Nanobody changes at the surface of a Frankia SRPBCC protein

An aspartate in a loop, its charge set between an isoleucine and a valine, marks this site on an SRPBCC family protein from Frankia.

Target sequence: MGDVASSRRHVWVEAAAERVWALVGDPGAIAAWFPSIVACEMSGSTRTCTLRSGEVVAEEIITVDDALMRLQYRIVRGIDVESHLGTVDVIPDGNHRCLVLYATDVRPDDLAGPLGTSVERALDLLAERFEQPSTRPD

Starting nanobody: QVQLVESGGGLVQPGGSLRLSCAASRSIDDDDMMGWYRQAPGKERESVASHGGSGAKRYADSVKGRFTISRDNAKNTVYLQMNSLKPEDTAVYYCTTFDFPDFERSWGQGTQVTVSS

In silico complex, binder last:
Amino acid sequence: MGDVASSRRHVWVEAAAERVWALVGDPGAIAAWFPSIVACEMSGSTRTCTLRSGEVVAEEIITVDDALMRLQYRIVRGIDVESHLGTVDVIPDGNHRCLVLYATDVRPDDLAGPLGTSVERALDLLAERFEQPSTRPD
Amino acid sequence: QVQLVESGGGLVQPGGSLRLSCAASRSIDDDDMMGWYRQAPGKERESVASHGGSGAKRYADSVKGRFTISRDNAKNTVYLQMNSLKPEDTAVYYCTTFDFPDFERSWGQGTQVTVSS
């Protein structure tokens, strides 16, 4: 067992993968779906997220792969990690649903649980954003 | 919002010790990172020490071996034991929490530590 702990959360989203990827695959759009982030600025590969309190979490975007529908990033400031890699994947399942996977690899290892909790809530809100009742066309 | 109240700051001679305490207004658990930051006049606020929920501790290089962070979840309190204090440790020390469920940081009002001969 290494010093890096890993967590993975998932959610089914009732939308085509391309629609979901248009949101989660745009690094600068994270404020639209991740709780507490109210603003996001991109400067090159640096993503600077402003929380509701005014606090800043700074991140580096590592991967944005439209063919895989994969985004990876690192937290570099604002949360005390020794190392971090976040991975978001969107996996198509037909034309009306997709699976979103969100993995965290982190040191120190006891942050995997807490970061997993943050990710789980973000994924729940993401799925709710695409929820469409049968009686409400879009 | 969690309220954080620091205590234990003061004036001390170089080589002395102080123990800072920070009491939180709500239960603190494994989904909270507790820690201490400090800010000297004219400088940016910097991380000093942090304590993850289940025991991981992290220290700034400038304080390793001299400072010890600990937490008592039953009292909703985090501590900073500061030994072998130096004039460059002079700063306002802020208690902080990061609440992972809400993905949000909270700060105390700060307590002054002055190390002066």
């Amino acid at each position: 067992m290494g010093d890096v702990a890993s967590s993975r959360r998932h959610v089914w989203v009732e939308a085509a993968a391309e629609r979901v990827w248009a949101l989660v695959g745009d690094p600068g759009a994270i404020a639209a779906w991740f709780p507490s982030i109210v603003a996001c600025e991109m400067s090159g590969s640096t993503r600077t997220c402003t929380l509701r309190s005014g606090e800043v979490v700074a991140e580096e975007i590592i991967t944005v792969d439209d063919a895989l529908m994969r985004l990876q990033y690192r937290i570099v400031r604002g949360i005390d990690v020794e190392s971090h890699l976040g991975t978001v994947d969107v996996i198509p399942d037909g034309n009306h649903r997709c699976l979103v996977l969100y993995a965290t690899d982190v040191r120190p290892d006891d942050l995997a649980g807490p970061l997993g909790t943050s990710v789980e809530r973000a994924l729940d809100l993401l799925a709710e954003r695409f929820e469409q009742p049968s009686t409400r066309p879009d | 919002q969690v309220q954080l109240v620091e205590s234990g700051g003061g004036l001390v001679q170089p080589g002395g010790s102080l123990r800072l305490s920070c009491a939180a207004s709500r239960s603190i658990d494994d989904d909270d990172m507790m820690g201490w930051y400090r800010q000297a006049p004219g400088k940016e606020r910097e991380s000093v020490a942090s304590h993850g929920g289940s025991g991981a501790k992290r220290y700034a290089d400038s304080v390793k071996g001299r400072f010890t962070i600990s937490r008592d979840n039953a009292k909703n309190t985090v501590y900073l034991q500061m030994n072998s204090l130096k004039p460059e440790d002079t700063a306002v020390y802020y208690c902080t929490t990061f609440d992972f469920p809400d993905f949000e940081r909270s700060w105390g009002q700060g307590t002054q530590v002055t190390v002066s001969s």

All structures and outcomes here come from comparing computer predictions, not from measurements. Numbering runs sequentially along each chain, with no antibody scheme.

That aspartate, target Asp80, initially meets binder Met33, Ser47, Ser50 and Arg58. The binder's CDR2 loop also reaches target Asp110, while CDR3 covers a hydrophobic patch around target Ile79. Each candidate is made from the reference, the best design so far, and compared with it.

Q: How does the Gly52→Phe + Ser54→Lys + Phe103→Leu + Arg105→Tyr candidate bind compared with the starting nanobody?

A: It is predicted to bind more tightly and becomes the reference. Where glycine only grazes the target, binder Phe52 rests against target Asp80, Pro108 and Leu111. Binder Tyr105 adds contact with target Leu51 and a backbone hydrogen bond to target Ser53. Meanwhile, binder Lys54 gives up serine's hydrogen bonds to target Asp110, and Leu103 covers less than phenylalanine. The new rings may outweigh these losses, but no change is isolated.

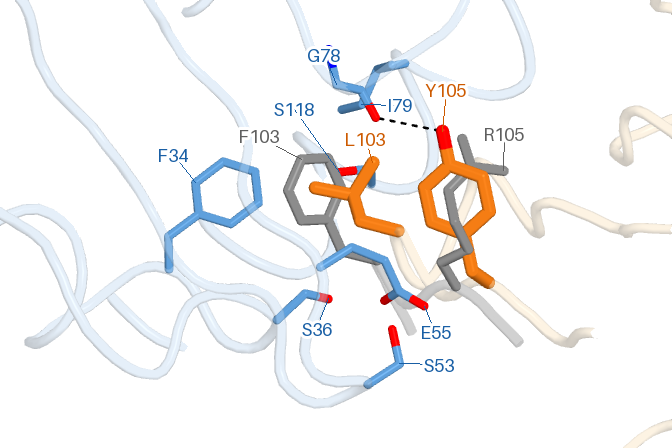
Phe103→Leu + Arg105→Tyr, with old side chains gray, new ones orange and target residues, including Phe34, Ser36 and Glu55, blue. These views use one predicted model apiece and draw its polar contacts as dashes; some don't hold up in repeat predictions, and the text doesn't count them.

Q: Is it correct to say that Arg58→Tyr + Asp102→Trp outperforms the reference?

A: No; it is predicted to underperform badly, and the binder cannot be placed reliably. In the reference, binder Arg58 and Asp102 form salt bridges with target Asp80 and Arg121, respectively. Neutral rings cannot replace those charge pairs and may be too bulky, though either change could be responsible.

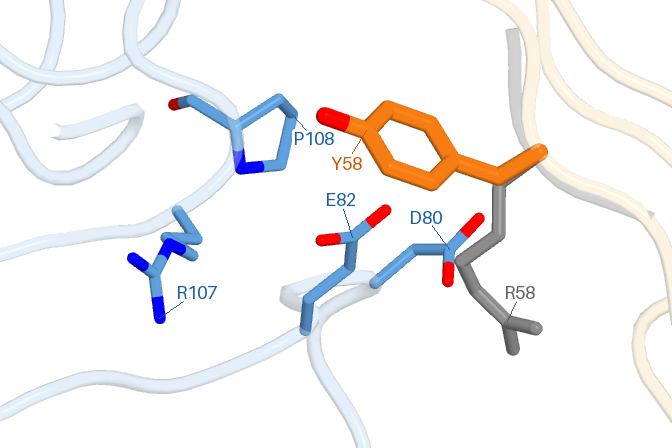
Arg58→Tyr laid onto the reference pose, near target Asp80, Glu82 and Pro108.

Q: If the reference acquires Arg58→Leu, which way does binding move?

A: Downward, by prediction. Binder Arg58 lies against target Asp80 and Glu82 and pairs with the former's charge. With leucine, the nanobody adopts another pose, putting that side chain by target Gly44, Ser45 and Ile61. The salt bridge may help hold this particular reference in place.

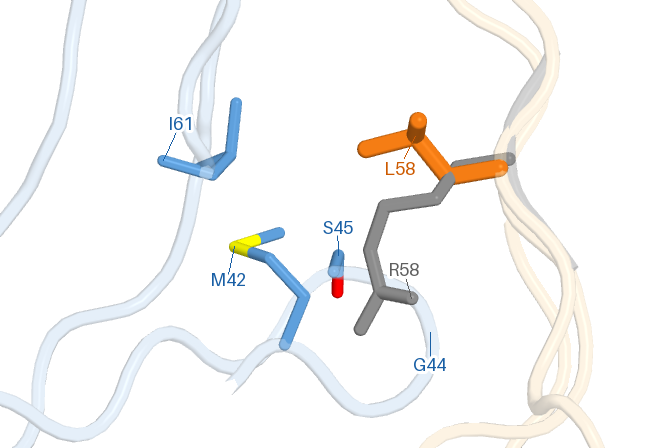
Arg58→Leu, with the old binder laid onto the new pose, near target Gly44, Ser45 and Ile61.

Q: Would you expect Tyr105→His to help the binder engage the target?

A: No, it is expected to hinder engagement severely. Binder Tyr105 touches target Leu51 and Glu55 and hydrogen-bonds to the backbone of target Gly78. Histidine keeps only the Glu55 contact. Its smaller, more polar ring probably lacks the reach to do both of tyrosine's jobs.

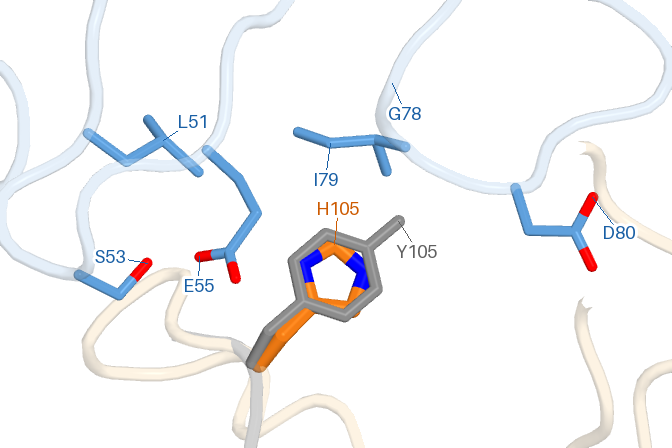
Tyr105→His beside target Leu51, Glu55 and Gly78.

Q: How does Ala56→Asn + Pro101→Val compare with the reference?

A: Modelled binding is tighter, and both changes are carried forward. Binder Asn56 stays against target Pro108 and hydrogen-bonds to target Asp109 and Asp110; an amide suits these acids because it donates hydrogen bonds without adding negative charge. Binder Val101 keeps proline's contact with target Thr117, adds target Pro114 and bonds through its backbone to target Ser118. Either change may supply the gain.

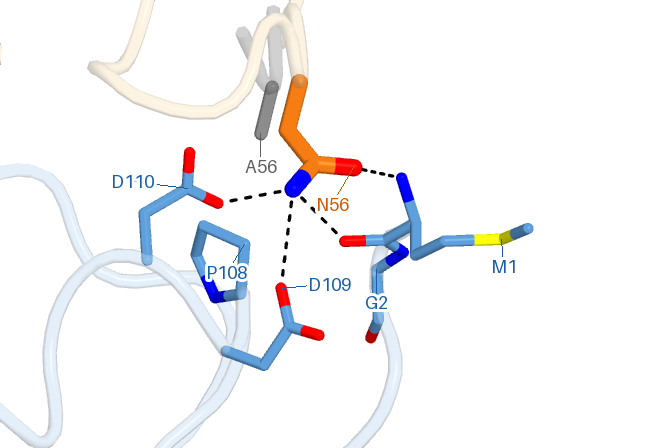
Ala56→Asn beside target Pro108, Asp109 and Asp110.

Q: Is it fair to say that Ser50→Tyr + Phe52→Tyr outperforms the reference?

A: No; it underperforms in the prediction. Binder Tyr50 touches target Asp80 without serine's hydrogen bond, and binder Tyr52 loses contact with target Asp80 and Asp110. Neighbouring CDR2 contacts disappear too, suggesting that the added bulk nudges the loop away.

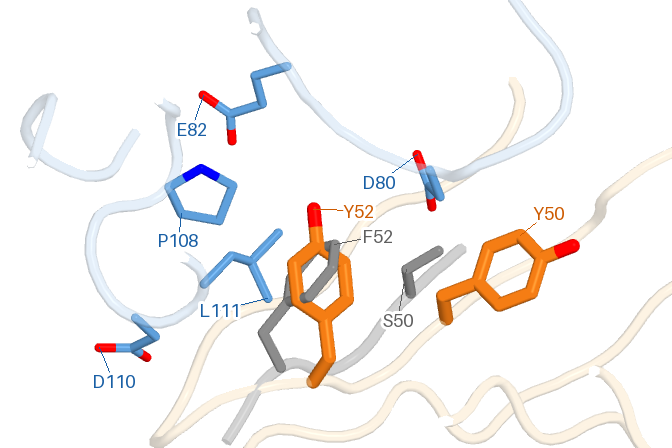
Ser50→Tyr + Phe52→Tyr near target Asp80, Pro108 and Leu111.

Q: Suppose the reference takes on Lys54→Asn + Phe100→Met. Where does binding go?

A: Sharply downward, as computed. Binder Asn54 still hydrogen-bonds to target Asp110, but binder Phe52 and Gly53 let go of that residue. Binder Met100 retains target Leu111, Pro114 and Leu115 while losing Ile79. A flexible chain may fill this patch less well than a broad ring, although the CDR2 losses could matter as much.

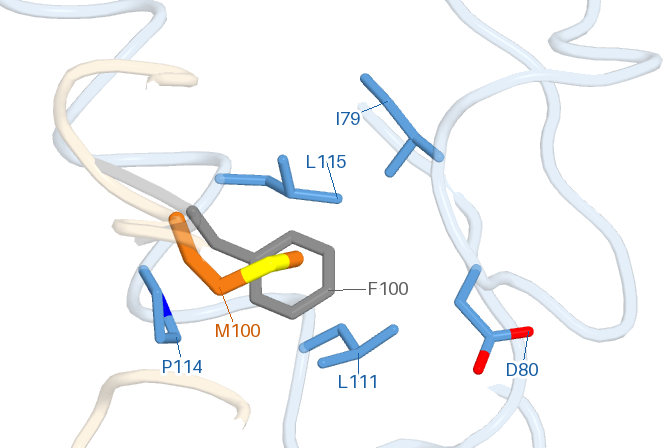
Phe100→Met among target Ile79, Leu111, Pro114 and Leu115.

Q: Should Asn56→His + Arg58→Tyr + Phe100→Lys + Tyr105→His help engagement?

A: No, predicted binding is far weaker, with no dependable pose to inspect. Binder His105 is already costly alone in an earlier candidate, and Lys100 puts a charge where phenylalanine meets hydrophobic target residues. Both are plausible causes, without clearing the other changes.

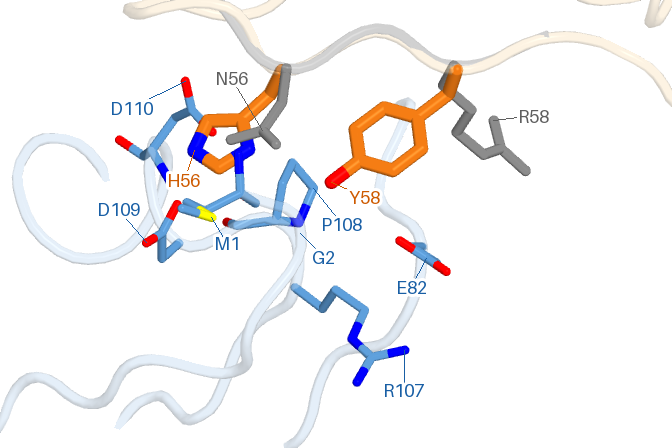
Asn56→His + Arg58→Tyr laid onto the reference pose, near target Glu82, Pro108 and Asp110.

Q: How does Asp31→Glu + Ser50→Pro + Asn56→Asp + Leu103→Tyr bind relative to the reference?

A: Much more weakly, the prediction says. Binder Asp56 loses asparagine's hydrogen bonds and brings a like charge close to target Asp110. Target Asp80 gains a hydrogen bond from binder Tyr37 but loses the one from position 50 and its salt bridge with binder Arg58. Binder Tyr103 reaches more hydrophobic surface, yet such gains apparently cannot offset the disruption around the acids.

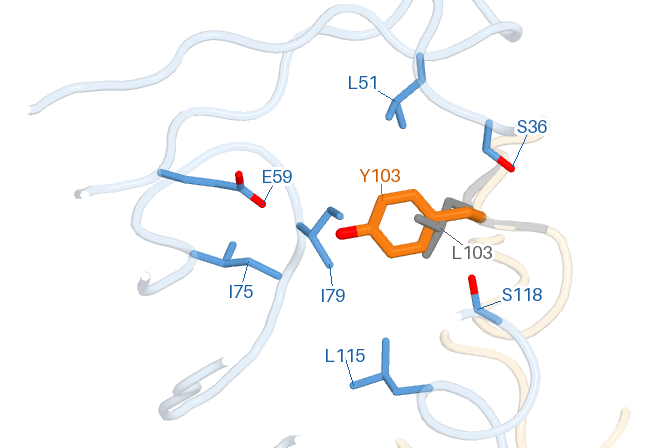
Leu103→Tyr among target Ser36, Leu51, Ile79 and Leu115.

Q: Does Met33→Asn + Tyr105→Gln outperform the reference?

A: No; it is computed to underperform. Binder position 33 only brushes target Asp80 with either side chain. Binder Gln105, like histidine, keeps target Glu55 but loses Leu51 and the bond to Gly78. Binder Phe100 also slips off target Pro114. Losing tyrosine seems the likelier cause.

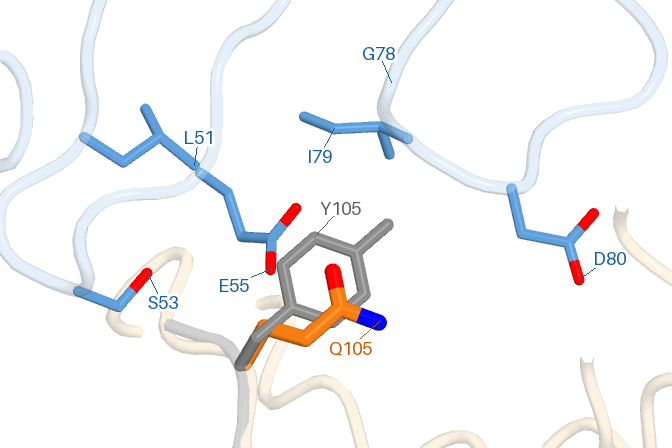
Tyr105→Gln beside target Leu51, Glu55 and Gly78.

Q: If the reference acquires Asn56→Tyr + Arg58→Ser + Asp102→Glu + Leu103→Val, which way does binding move?

A: Steeply downward in the prediction, and no trustworthy pose emerges. The changes remove the binder's amide beside target Asp109 and Asp110 and its positive charge beside target Asp80, while resizing the side chains facing target Arg121 and Phe34. Without new contacts to examine, the cause stays open.

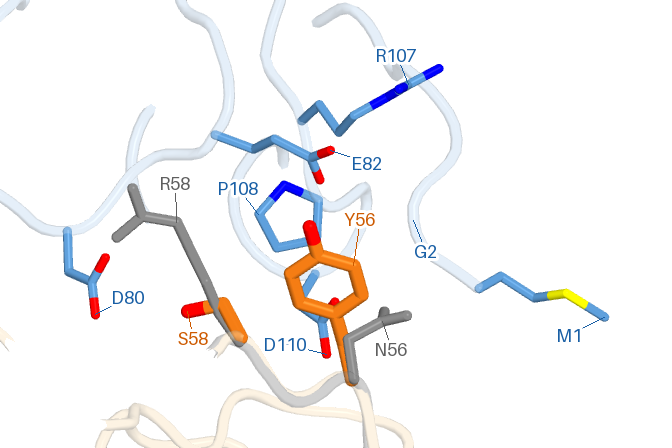
Asn56→Tyr + Arg58→Ser laid onto the reference pose, near target Asp80, Pro108 and Asp110.

Q: Would you expect Gly53→Leu + Asn56→Ser to help?

A: No, modelled engagement seems about the same, so the reference stays. Binder Leu53 loses glycine's backbone bond to target Asp110, and binder Ser56 keeps only target Pro108. Contact with target Pro114 passes from binder Asp31 and Phe100 to Asp32. The contacts do not explain why the lost hydrogen bonds cost so little.

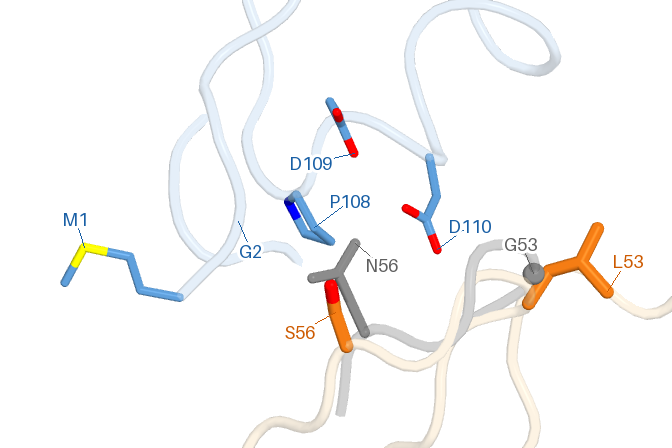
Gly53→Leu + Asn56→Ser near target Pro108, Asp109 and Asp110.

Q: How does Lys54→Leu + Asn56→Ser + Arg58→Leu + Phe100→Tyr compare with the reference?

A: It is predicted to bind far more weakly, and its placement is uncertain. Binder Tyr100 would bring a hydroxyl into the oily patch around target Ile79 and Leu115, while CDR2 sheds positive charges near target Asp80 and Asp110. Either could hurt; binder Ser56, tolerated in the previous candidate, is less suspect.

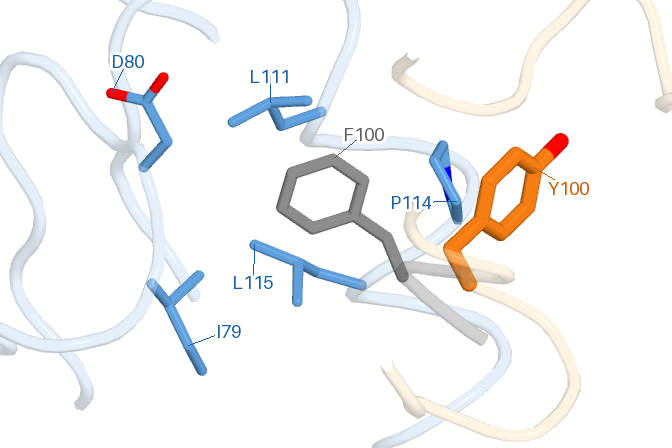
Phe100→Tyr laid onto the reference pose, among target Ile79, Leu111 and Leu115.

Q: Is it correct to say that Arg58→Leu alone outperforms the present reference?

A: Yes; it is predicted to outperform it and becomes the reference. Binder Leu58 trades the salt bridge with target Asp80 for packing against target Val81 and Glu82. Asp80 instead gains a hydrogen bond from binder Tyr37 and contact with binder Met33. The same change is unfavorable before Asn56 and Val101 enter the binder, so one or both may steady the pose enough to make the trade worthwhile.

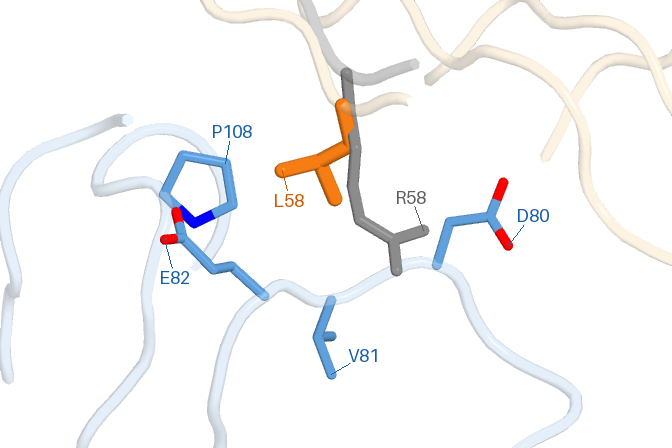
Arg58→Leu beside target Asp80, Val81 and Glu82.

Q: With Asp31→Ser + Met33→Ser + Phe52→Tyr + Lys54→Arg, where does binding go?

A: Downward, as modelled, and the pose shifts. Binder Tyr52 now lies along target Ile61 to Val64, binder Ser33 bonds to that stretch's backbone, and binder Arg54 forms a salt bridge with target Asp65. Binder Ser31 finds no lasting partner. The new contacts apparently do not repay those lost around target Asp80, Asp110 and Pro114.

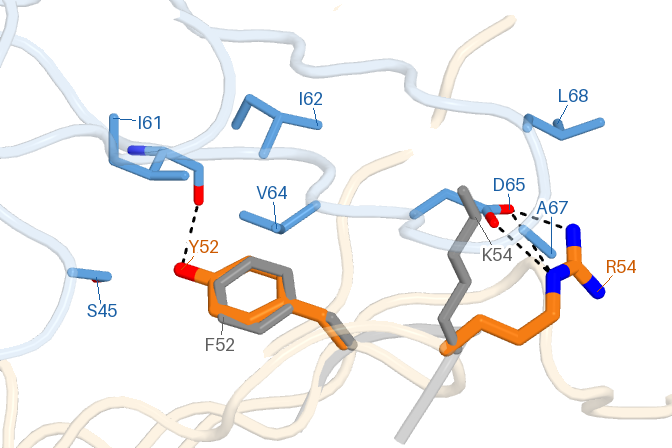
Phe52→Tyr + Lys54→Arg, with the old binder laid onto the new pose, near target Ile61, Ile62 and Asp65.

Q: Should Asn56→His + Phe98→Leu + Phe100→Ile + Val101→Asp help engagement?

A: No, it is expected to hinder engagement greatly, leaving no clear pose. In the reference, binder Phe98 and Phe100 both cover target Ile79, and binder Val101 rests on target Pro114 and Thr117. Shrinking the rings and adding a charge nearby plausibly undermines this packing, but the effects cannot be separated.

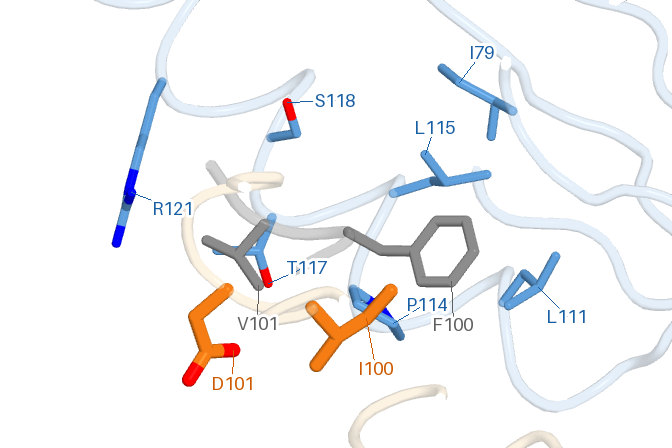
Phe100→Ile + Val101→Asp laid onto the reference pose, near target Ile79, Pro114 and Thr117.

Q: How does Met33→Ser + Ser50→Ile bind compared with the reference?

A: Computed binding is far weaker, with no reliable arrangement of the complex. Both original binder residues touch target Asp80. Isoleucine cannot offer Ser50's side-chain hydrogen bond and may crowd the acid, while shortening Met33 could remove further support.

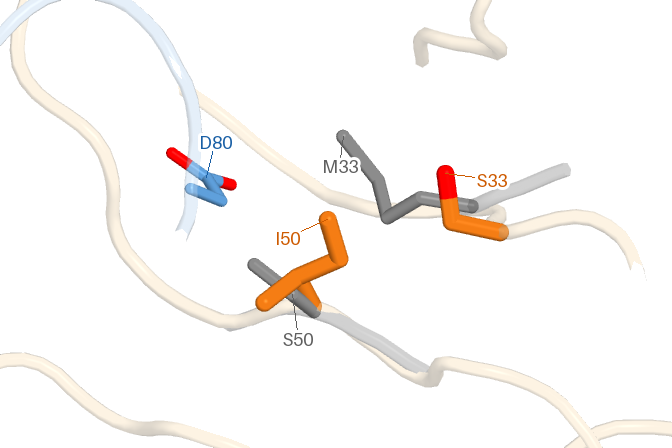
Met33→Ser + Ser50→Ile laid onto the reference pose, beside target Asp80.

Q: Does Asn56→Tyr + Leu58→Tyr outperform the reference?

A: No; it is predicted to fall far short, and its pose is unresolved. The rings replace a binder amide bonded to target Asp109 and Asp110 and a leucine set against target Val81 and Glu82. They may be too large for this edge of the site.

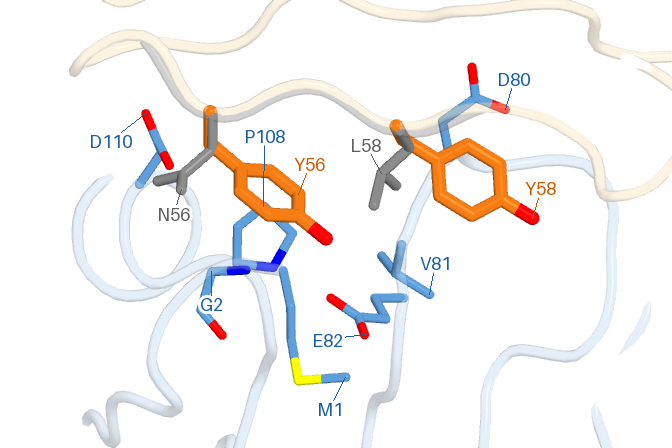
Asn56→Tyr + Leu58→Tyr laid onto the reference pose, near target Val81, Glu82, Pro108 and Asp110.

The best design overall carries Gly52→Phe + Ser54→Lys + Ala56→Asn + Arg58→Leu + Pro101→Val + Phe103→Leu + Arg105→Tyr. It is predicted to bind far better than the starting nanobody, and its interface is modelled with confidence.

Final sequence: QVQLVESGGGLVQPGGSLRLSCAASRSIDDDDMMGWYRQAPGKERESVASHFGKGNKLYADSVKGRFTISRDNAKNTVYLQMNSLKPEDTAVYYCTTFDFVDLEYSWGQGTQVTVSS

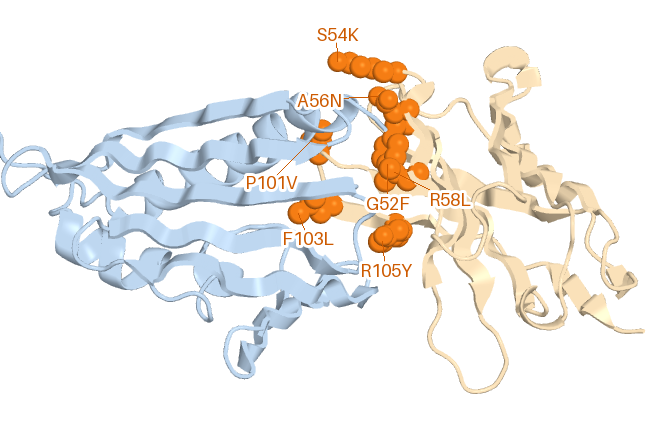
The whole final complex, with the target pale blue, the binder pale orange and side chains that differ from the start as orange spheres.

Q: What does this target want from a binder?

A: In CDR3, the predictions favor hydrophobic cover: binder Phe98 and Phe100 over target Ile79 and its surroundings, binder Val101 on target Pro114, and binder Leu103 on target Phe34. At the edge, binder Asp102 pairs with target Arg121. Binder Tyr105 has direct support from a single change, and combines a ring against target Leu51 with a hydrogen bond to target Gly78.

Around target Asp80, they favor hydroxyl partners from binder Tyr37, Ser47 and Ser50, with binder Phe52 spanning across to target Pro108 and Leu111. Binder position 56 suits a small, neutral, polar side chain, asparagine or perhaps serine, beside target Asp110. Leucine is favored at binder position 58 only in the design that already has Asn56 and Val101; before that, arginine does better.

The predictions disfavor binders with histidine or glutamine at 105, bulky residues or proline at 50, tyrosine at 52, rings at 56 or 58, an acid at 56, or methionine, lysine, tyrosine or isoleucine at 100. Most of these appear only alongside other changes, so their individual costs remain inferences.